The starting design is a 69-residue minibinder with three helices, set against the probable chemoreceptor glutamine deamidase CheD from Desulfuromonas. All structures here are computed, and effects on binding are a model's estimates rather than measurements.

Starting binder: MRVGRYRLSDEDLAEMREAVRDARRQPGIDALEIGINYFLSVNQLPDISDPEFRAALIRHVRRVLRAAQ

Target: MRPDLQDLPKVYLNPGDLHTTDRPKVIETVLGSCVAVTLFSPATGHAAMCHAMLPSGPKGQFRYVDAAIQHMIEDLRRKGVQPSRLIAKLFGGADMFSALRNATPARFPVGESNMVRARQILEQHRIEVRSYDTGGLHGRKVVFFTDTGQVYVKRLQRRSEEMKLILPYLDEVKNG

Co-folded model of the target and the binder:
Amino acid sequence: MRPDLQDLPKVYLNPGDLHTTDRPKVIETVLGSCVAVTLFSPATGHAAMCHAMLPSGPKGQFRYVDAAIQHMIEDLRRKGVQPSRLIAKLFGGADMFSALRNATPARFPVGESNMVRARQILEQHRIEVRSYDTGGLHGRKVVFFTDTGQVYVKRLQRRSEEMKLILPYLDEVKNG
Amino acid sequence: MRVGRYRLSDEDLAEMREAVRDARRQPGIDALEIGINYFLSVNQLPDISDPEFRAALIRHVRRVLRAAQ
């Protein structure tokens, strides 16, 4: 965790939410199979983050991965930030219920589909994915500090045999 | 909608229903998973450690799935 003398304003993203800012903020979310994408411009301090649930859908509906990322890119471009100068980070896409599903061969974990779609859109716009924490079997808490572009991730593992163990610890994970 | 001590507002439930309907139209997407993940995210729940809570949540989301047809 960063030590700071001044608390930053906090924003929590529900599924389908998206936030763009040029001011220092802490943007948080909790992910299962959903995806969160952070975009950051180091040169200007512009930042955006989304929380999407489904891989593809109509423009302007931010529960969809492709619509949300495209909107963030366009919104930042309108503010003078070229997409090629953005740094992306990618989080989520867990399959938290794989052990409980029936063996249905035609089913795809939506988390994997979300991650694939997110990477496709970012690549189409030539946006570097600098770091990521995706997949696996457990949810994540993601904390994005928009003043530096740093993202902290807490992987939410269950301690399996104690019904009272409900408070996982926050681990700092830094990539780049 | 309430499961244990956690809830969705009417507005959140309406959003969940729309997301579940959209998921049903997409081949290979598990609408049950979408509803469960929505509930957990809105309530900022990082994990489902209590088996009774998990079973109750699954039952409630299944009712939402049936009602959303």

The binder's first helix presents Glu15, Glu18 and Asp22 to target Arg63. Its second lies across target Pro15, Ser33, Met53, Leu54 and Val110, while the flanking loops reach target Phe108 on one side and Phe97 and Leu156 on the other. This design is the initial baseline, the best so far, and every mutation is in the binder.

The first candidate carries Asp22Gln, Leu40Lys and Asp47Thr. Asp22 forms a salt bridge with target Arg63 and a hydrogen bond with Tyr64, while Leu40 grazes target Met96 and Asp47 the stretch from Leu156 to Arg158. The set is predicted to diminish binding. Thr47 settles against target Gln157 and Lys40 stays peripheral. Gln22 keeps the hydrogen bond but, being neutral, loses the salt bridge, a plausible cost.

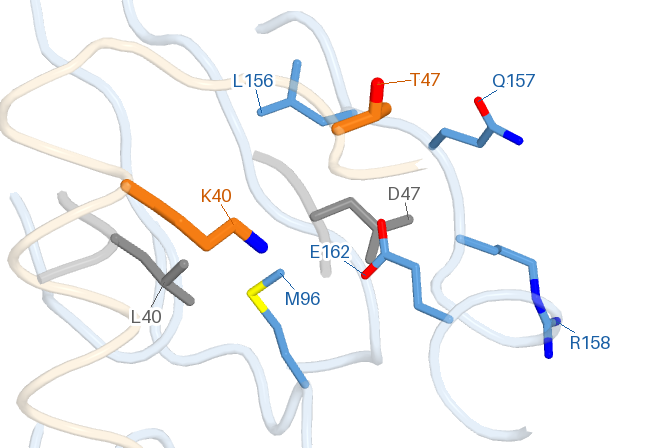
Asp47Thr and Leu40Lys near target Met96, Leu156, Gln157 and Arg158, with old side chains gray, new ones orange and target residues blue. Dashes in these pictures mark polar contacts in a single prediction; the text follows the consensus of the predictions, so the two can differ.

Next come Glu15Arg, Asp22Phe and Ile48His. Both acids pair with target Arg63, and Ile48, in a loop, rests on target Phe97. Predicted affinity decreases sharply, and no reliable pose emerges. Removing two negative charges and adding a positive one beside an arginine probably contributes.

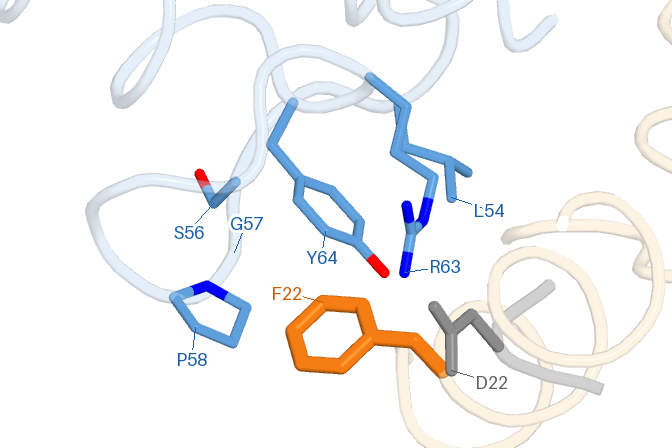
Asp22Phe near target Leu54, Arg63 and Tyr64.

Val42Leu, Leu45Ile and Ile48Thr alter the end of the second helix and the following loop. Val42 brushes target Asn14 and Pro15, Leu45 brushes target Val30, and Ile48 meets target Phe97. This candidate is predicted to bind worse. Leu42 makes fuller contact and Thr48 retains its partner, but Ile45 loses touch and binder Glu15 loses its salt bridge. A smaller, more polar residue at 48 may suit the aromatic ring less well.

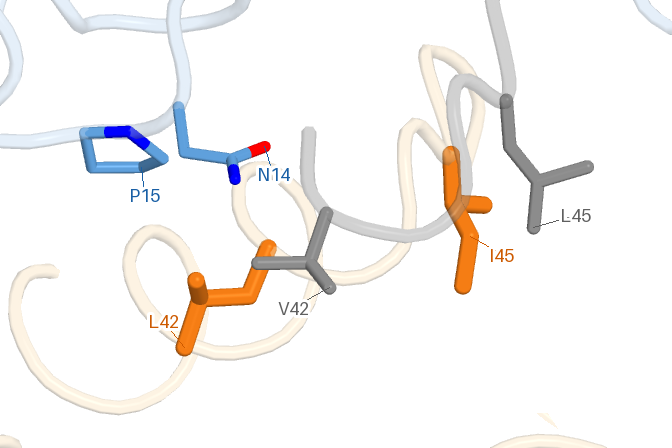
Val42Leu and Leu45Ile, with target Asn14 and Pro15.

Another candidate combines Gln26Val, Glu33Leu and Gln44Arg. Gln26 skims the target loop around Pro55, and Gln44 lies on target Tyr12. Glu33, in the second helix, touches target Ser33 and Val110 and pairs with Arg101, although the like-charged Asp95 is close. The mutations are predicted to destabilize the complex severely. With the pose uncertain, it is unclear whether losing that salt bridge is responsible.

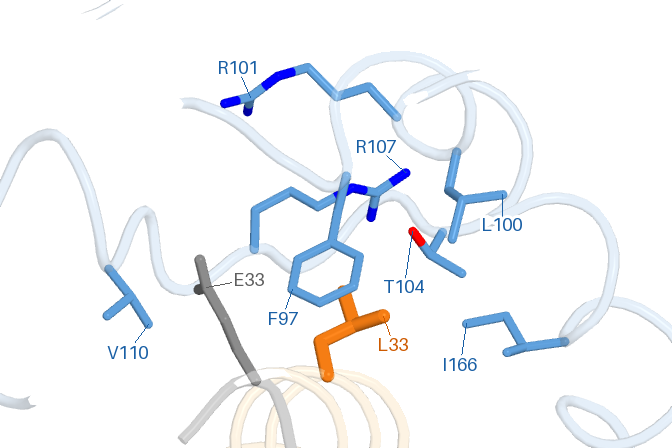
Glu33Leu near target Phe97, Arg101 and Val110.

Ile29Pro, Ile36Val and Ile48Leu replace three isoleucines. Ile29, in the loop before the second helix, contacts target Val110, and the other two contact target Phe97. The candidate is predicted to bind far worse and has no dependable pose. Proline restricts the backbone and could distort its loop, although the other mutations may share the blame.

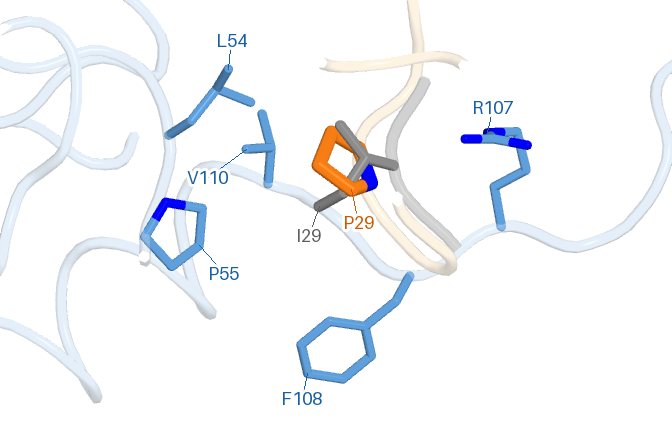
Ile29Pro near target Leu54, Phe108 and Val110.

Ala23Phe and Ile34Thr both face target Leu54. Ala23 just reaches it from the first helix, while Ile34 sits against it and Val110 from the second. Predicted affinity decreases steeply, leaving the placement in doubt. Phenylalanine may crowd the site, and threonine offers less nonpolar surface to this hydrophobic patch.

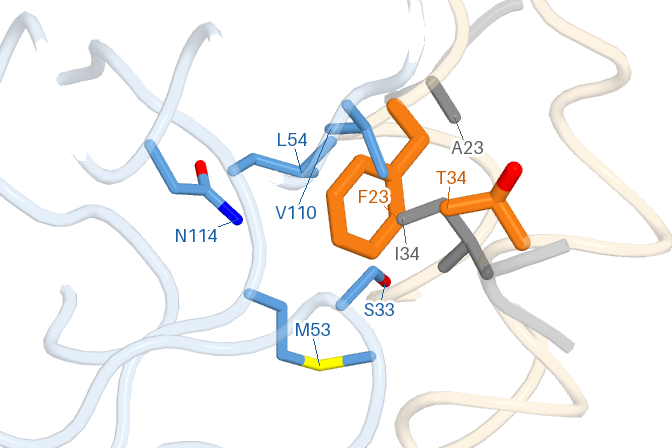
Ile34Thr and Ala23Phe, overlaid on the baseline pose, near target Met53, Leu54 and Val110.

Glu33Thr and Val42Ser remove the glutamate that pairs with target Arg101 and the valine that skirts target Asn14 and Pro15. Together they are predicted to diminish binding. The binder shifts, Thr33 meets target Phe97, Ser42 remains marginal, and binder Pro46 leaves target Leu156. Relieving the repulsion from target Asp95 apparently does not make up for what is lost.

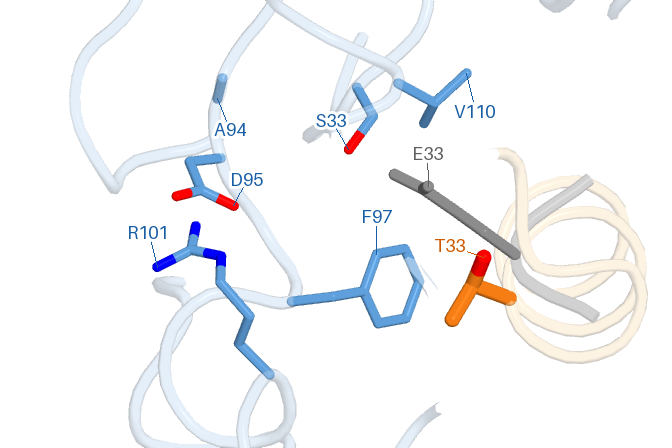
Glu33Thr near target Asp95, Phe97 and Arg101.

Pro46Leu comes with Gln69Arg. Pro46, in the loop after the second helix, rests on target Leu156, while the terminal Gln69 has no lasting contact. The pair is predicted to boost binding and becomes the baseline. Leu46 lies against target Arg140 and Lys141 and makes a backbone hydrogen bond with Gly139, and binder Asp47 now meets target Leu156. Unlike proline, leucine has a backbone NH and can reach along the nonpolar stems of these basic residues. Since Arg69 stays clear of the target, position 46 is the likelier source of the gain.

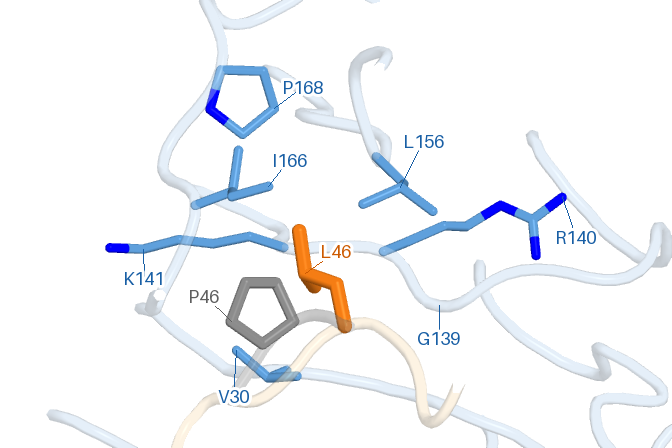
Pro46Leu near target Gly139, Arg140, Lys141 and Leu156.

On this baseline, Leu46Ile changes the residue beside target Gly139, Arg140 and Lys141, while Arg5Glu and Phe53Trp change residues without steady target contact. Predicted affinity increases, and all three are carried forward. Ile46 nestles among target Val30, Gly139, Arg140, Arg155 and Leu156. The backbone hydrogen bond is gone, which suggests that nonpolar fit matters more here. Binder Leu40 also gains target Phe97, though binder Ala19, Glu33 and Arg54 lose some packing. Glu5 and Trp53 remain off the interface but could act indirectly.

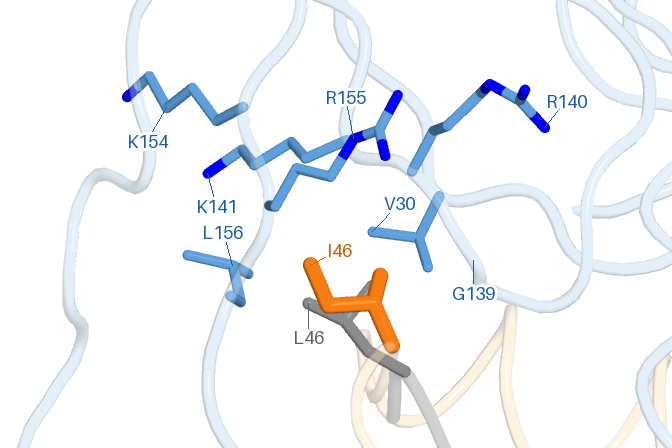
Leu46Ile among target Val30, Gly139, Arg140, Arg155 and Leu156.

The next candidate carries Ile29Pro, Ile48Leu and Trp53Phe. In the baseline, Ile29 touches target Leu54, Phe108 and Val110 and makes a backbone hydrogen bond to Arg107. Ile48 covers target Met96 and Phe97, and Trp53 makes no lasting contact. The result is predicted to bind much worse. In a shifted pose, Leu48 keeps its partners and Phe53 reaches target Met163 and Leu167. Pro29 loses target Phe108 and the hydrogen bond, and binder Gly28 loses its backbone bond to Phe108, consistent with proline disturbing the loop.

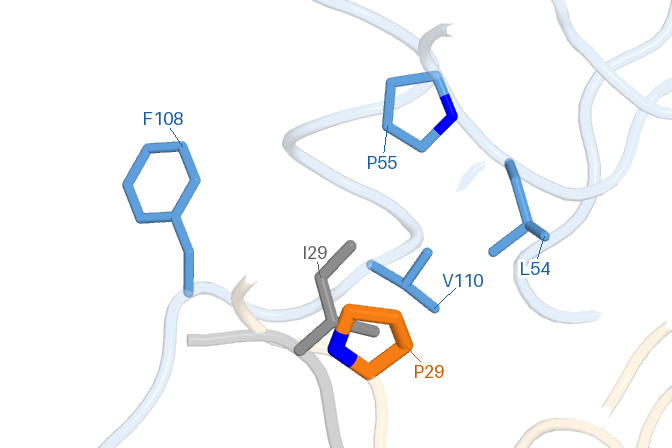
Ile29Pro beside target Leu54, Pro55, Phe108 and Val110.

Ala19Asp, Ile29Phe and Leu45Phe each enlarge a side chain. Ala19 lightly touches target Met53, Leu54 and Arg63, Ile29 occupies the patch around target Val110, and Leu45 grazes target Val30. They are predicted to destabilize the complex greatly, and no convincing pose is found. Crowding is one possible explanation.

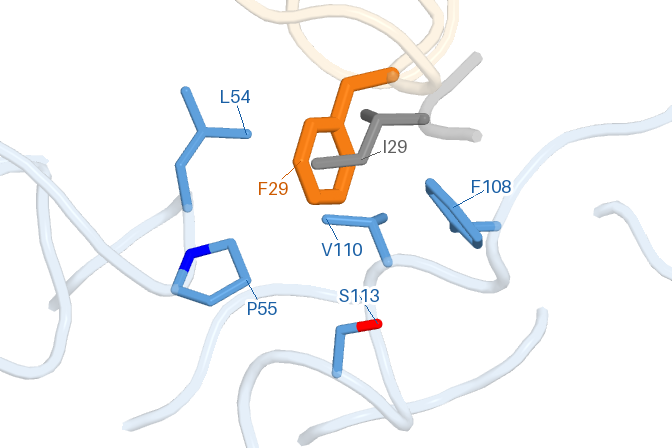
Ile29Phe near target Leu54, Phe108 and Val110.

Asp22Arg, Asp30Tyr and Ile36Gln follow. Asp22 pairs with target Arg63, Asp30 pairs from its loop with target Arg107, and Ile36 leans on target Phe97. Predicted affinity decreases drastically, with no trustworthy placement. Both acids that met arginines are gone, and Arg22 would probably repel its former partner.

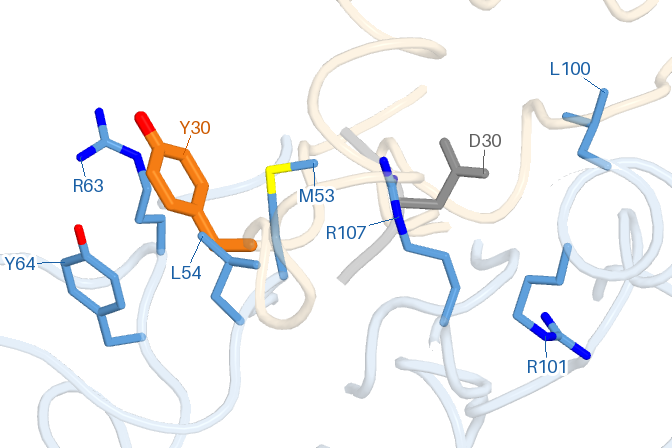
Asp30Tyr, overlaid on the baseline pose, with target Leu100, Arg101 and Arg107.

Asp12Gln and Ile36Val change a first-helix residue at the fringe of target Asn14 and the isoleucine on target Phe97. Predicted binding is essentially unchanged, and the baseline stays. Gln12 remains peripheral and Val36 still reaches the ring, although binder Leu40 and Ile58 lose contacts nearby. A smaller branched side chain seems adequate at 36, so Ile36Val probably did not drive the earlier loss alongside Ile29Pro and Ile48Leu.

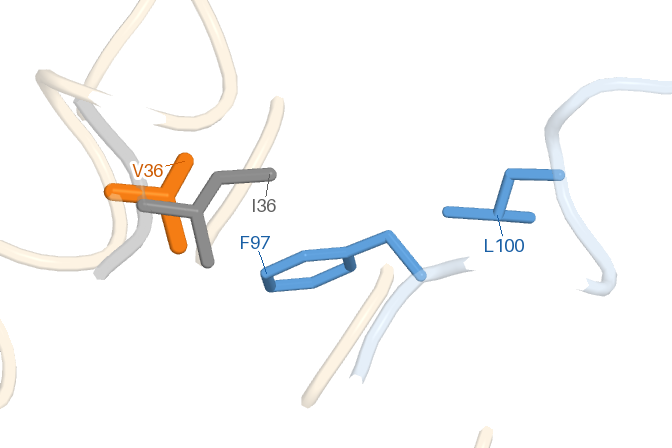
Ile36Val beside target Phe97 and Leu100.

Ala19Leu, Asp30Ser and Ile46Met affect the light contact near target Met53, the salt bridge to target Arg107 and the pocket by target Val30, respectively. This combination is predicted to diminish binding substantially. Leu19 meets target Met53 and Arg63, and Met46 occupies much the same pocket. Ser30, however, loses contact, and binder Gly28 loses its backbone bond to target Phe108. A loosened loop may outweigh the added packing.

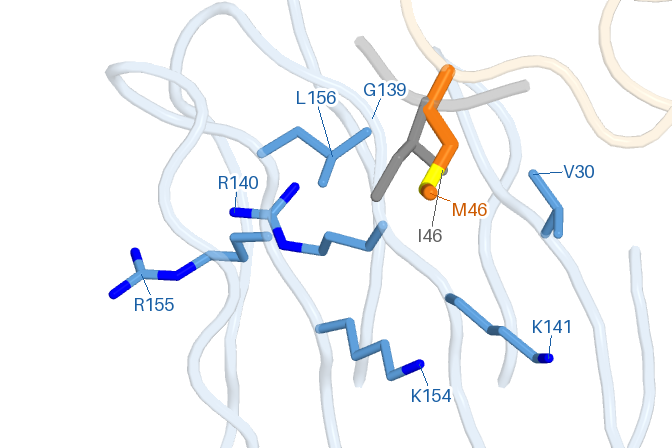
Ile46Met among target Val30, Arg140, Lys141 and Leu156.

Asn37Ala is paired with Gln44Lys. From the middle of the second helix, Asn37 hydrogen-bonds to both backbone and side chain of target Ser33, while Gln44 lies on target Tyr12 and Val30. The candidate is predicted to bind far worse. Ala37 only brushes the target, Lys44 keeps just Tyr12, and the binder shifts, breaking its Glu18 salt bridge to target Arg63. The asparagine's hydrogen bonds, which an alanine side chain cannot make, probably help hold the helix in register.

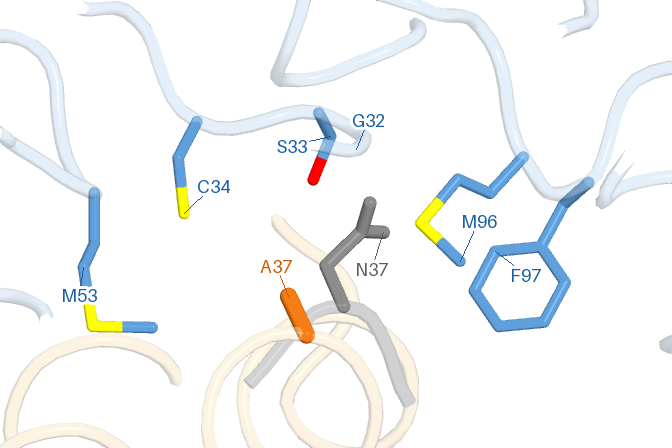
Asn37Ala near target Gly32, Ser33, Cys34 and Met53.

Asp30Tyr returns with Tyr38Phe and Val42Gln. Asp30 pairs with target Arg107, Tyr38 covers target Pro15 and Met53, and Val42 touches target Asn14. Predicted affinity decreases heavily. Phe38 keeps its partners and Gln42 hydrogen-bonds to Asn14, but Tyr30 trades the salt bridge for contact with target Leu100. The pose moves, drawing binder Ile46 off target Gly139 and Arg140. Every replacement of Asp30 has accompanied a large predicted loss, suggesting that its charge matters, though it never changes alone.

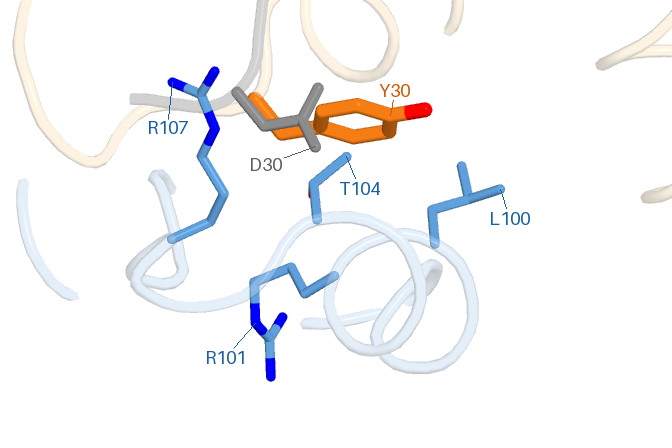
Asp30Tyr near target Leu100, Arg101 and Arg107.

Ala19Glu, Ala31Glu and Leu45Trp add bulk where contact is sparse. Ala19 skims target Met53, Leu54 and Arg63, Ala31 has no steady partner, and Leu45 just reaches target Val30. They are predicted to destabilize the complex strongly. Glu19 meets target Met53 and Arg63, Glu31 meets target Lys174, and Trp45 spreads across target Val30, Met96 and Leu156, hydrogen-bonding with Gln157 and Arg159. Yet the binder moves, and its Glu18 and Leu40 lose their partners. The new contacts may come at the expense of the overall fit.

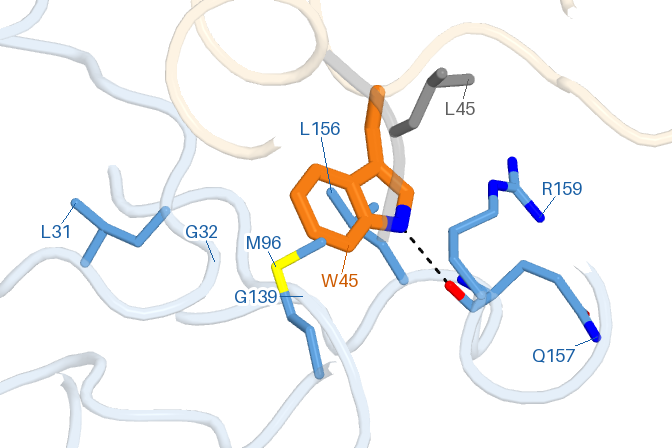
Leu45Trp among target Leu31, Met96, Leu156, Gln157 and Arg159.

Ser41Ile, Gln44Leu and Leu57Phe make the binder more hydrophobic. Ser41 sits against target Pro15 and hydrogen-bonds with target Tyr12 and the Val30 backbone. Gln44 rests on those same tyrosine and valine residues, and Leu57, in the third helix, grazes target Phe97. The candidate is predicted to bind much worse, without a credible pose. Isoleucine lacks serine's hydroxyl and may be too large for this spot.

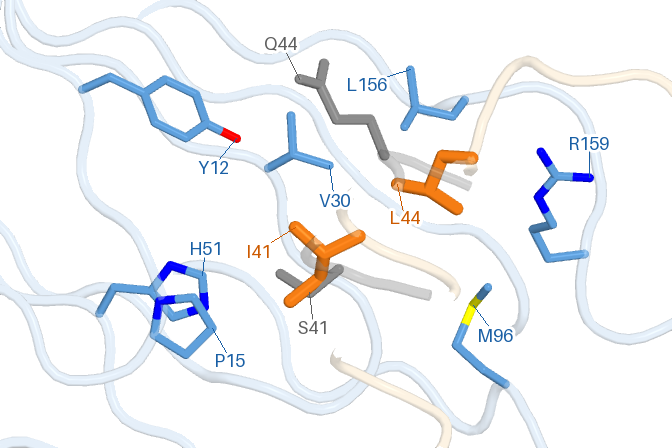
Ser41Ile and Gln44Leu near target Tyr12, Pro15 and Val30.

The best design overall is the baseline carrying Arg5Glu, Pro46Ile, Phe53Trp and Gln69Arg. It is predicted to bind far better than the start, with a confidently modelled interface.

Final binder: MRVGEYRLSDEDLAEMREAVRDARRQPGIDALEIGINYFLSVNQLIDISDPEWRAALIRHVRRVLRAAR

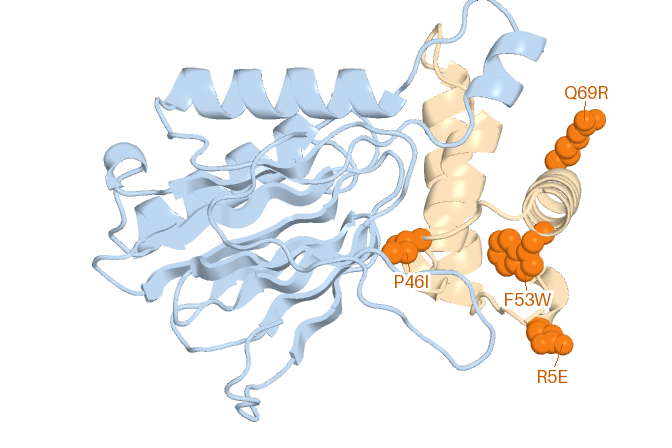
The final complex, with the target pale blue, the binder pale orange and side chains that differ from the start as orange spheres.

Because the mutations came in groups, the preferences at individual positions are inferences. The predictions favor a branched hydrophobic residue at binder position 46, especially isoleucine, in the pocket by target Val30, Arg140 and Leu156. They favor acids at 15, 18 and 22 facing target Arg63, and at 30 facing target Arg107. Binder Ile29 and Ile34 suit the nonpolar patch at target Leu54 and Val110, with Gly28 securing the loop to target Phe108. Binder Leu40, Ile48 and isoleucine or valine at 36 suit target Phe97. Along the second helix, compact polar Asn37 and Ser41 supply hydrogen bonds, Tyr38 covers target Pro15 and Met53, and Gln44 just beyond rests on target Tyr12.

The predictions disfavor removing or reversing those negative charges, putting proline or an aromatic ring at 29, replacing Glu33 or Gln44, and enlarging residues 19, 23, 41 or 45. Above all, they favor new contacts that leave the existing pose and its polar anchors intact.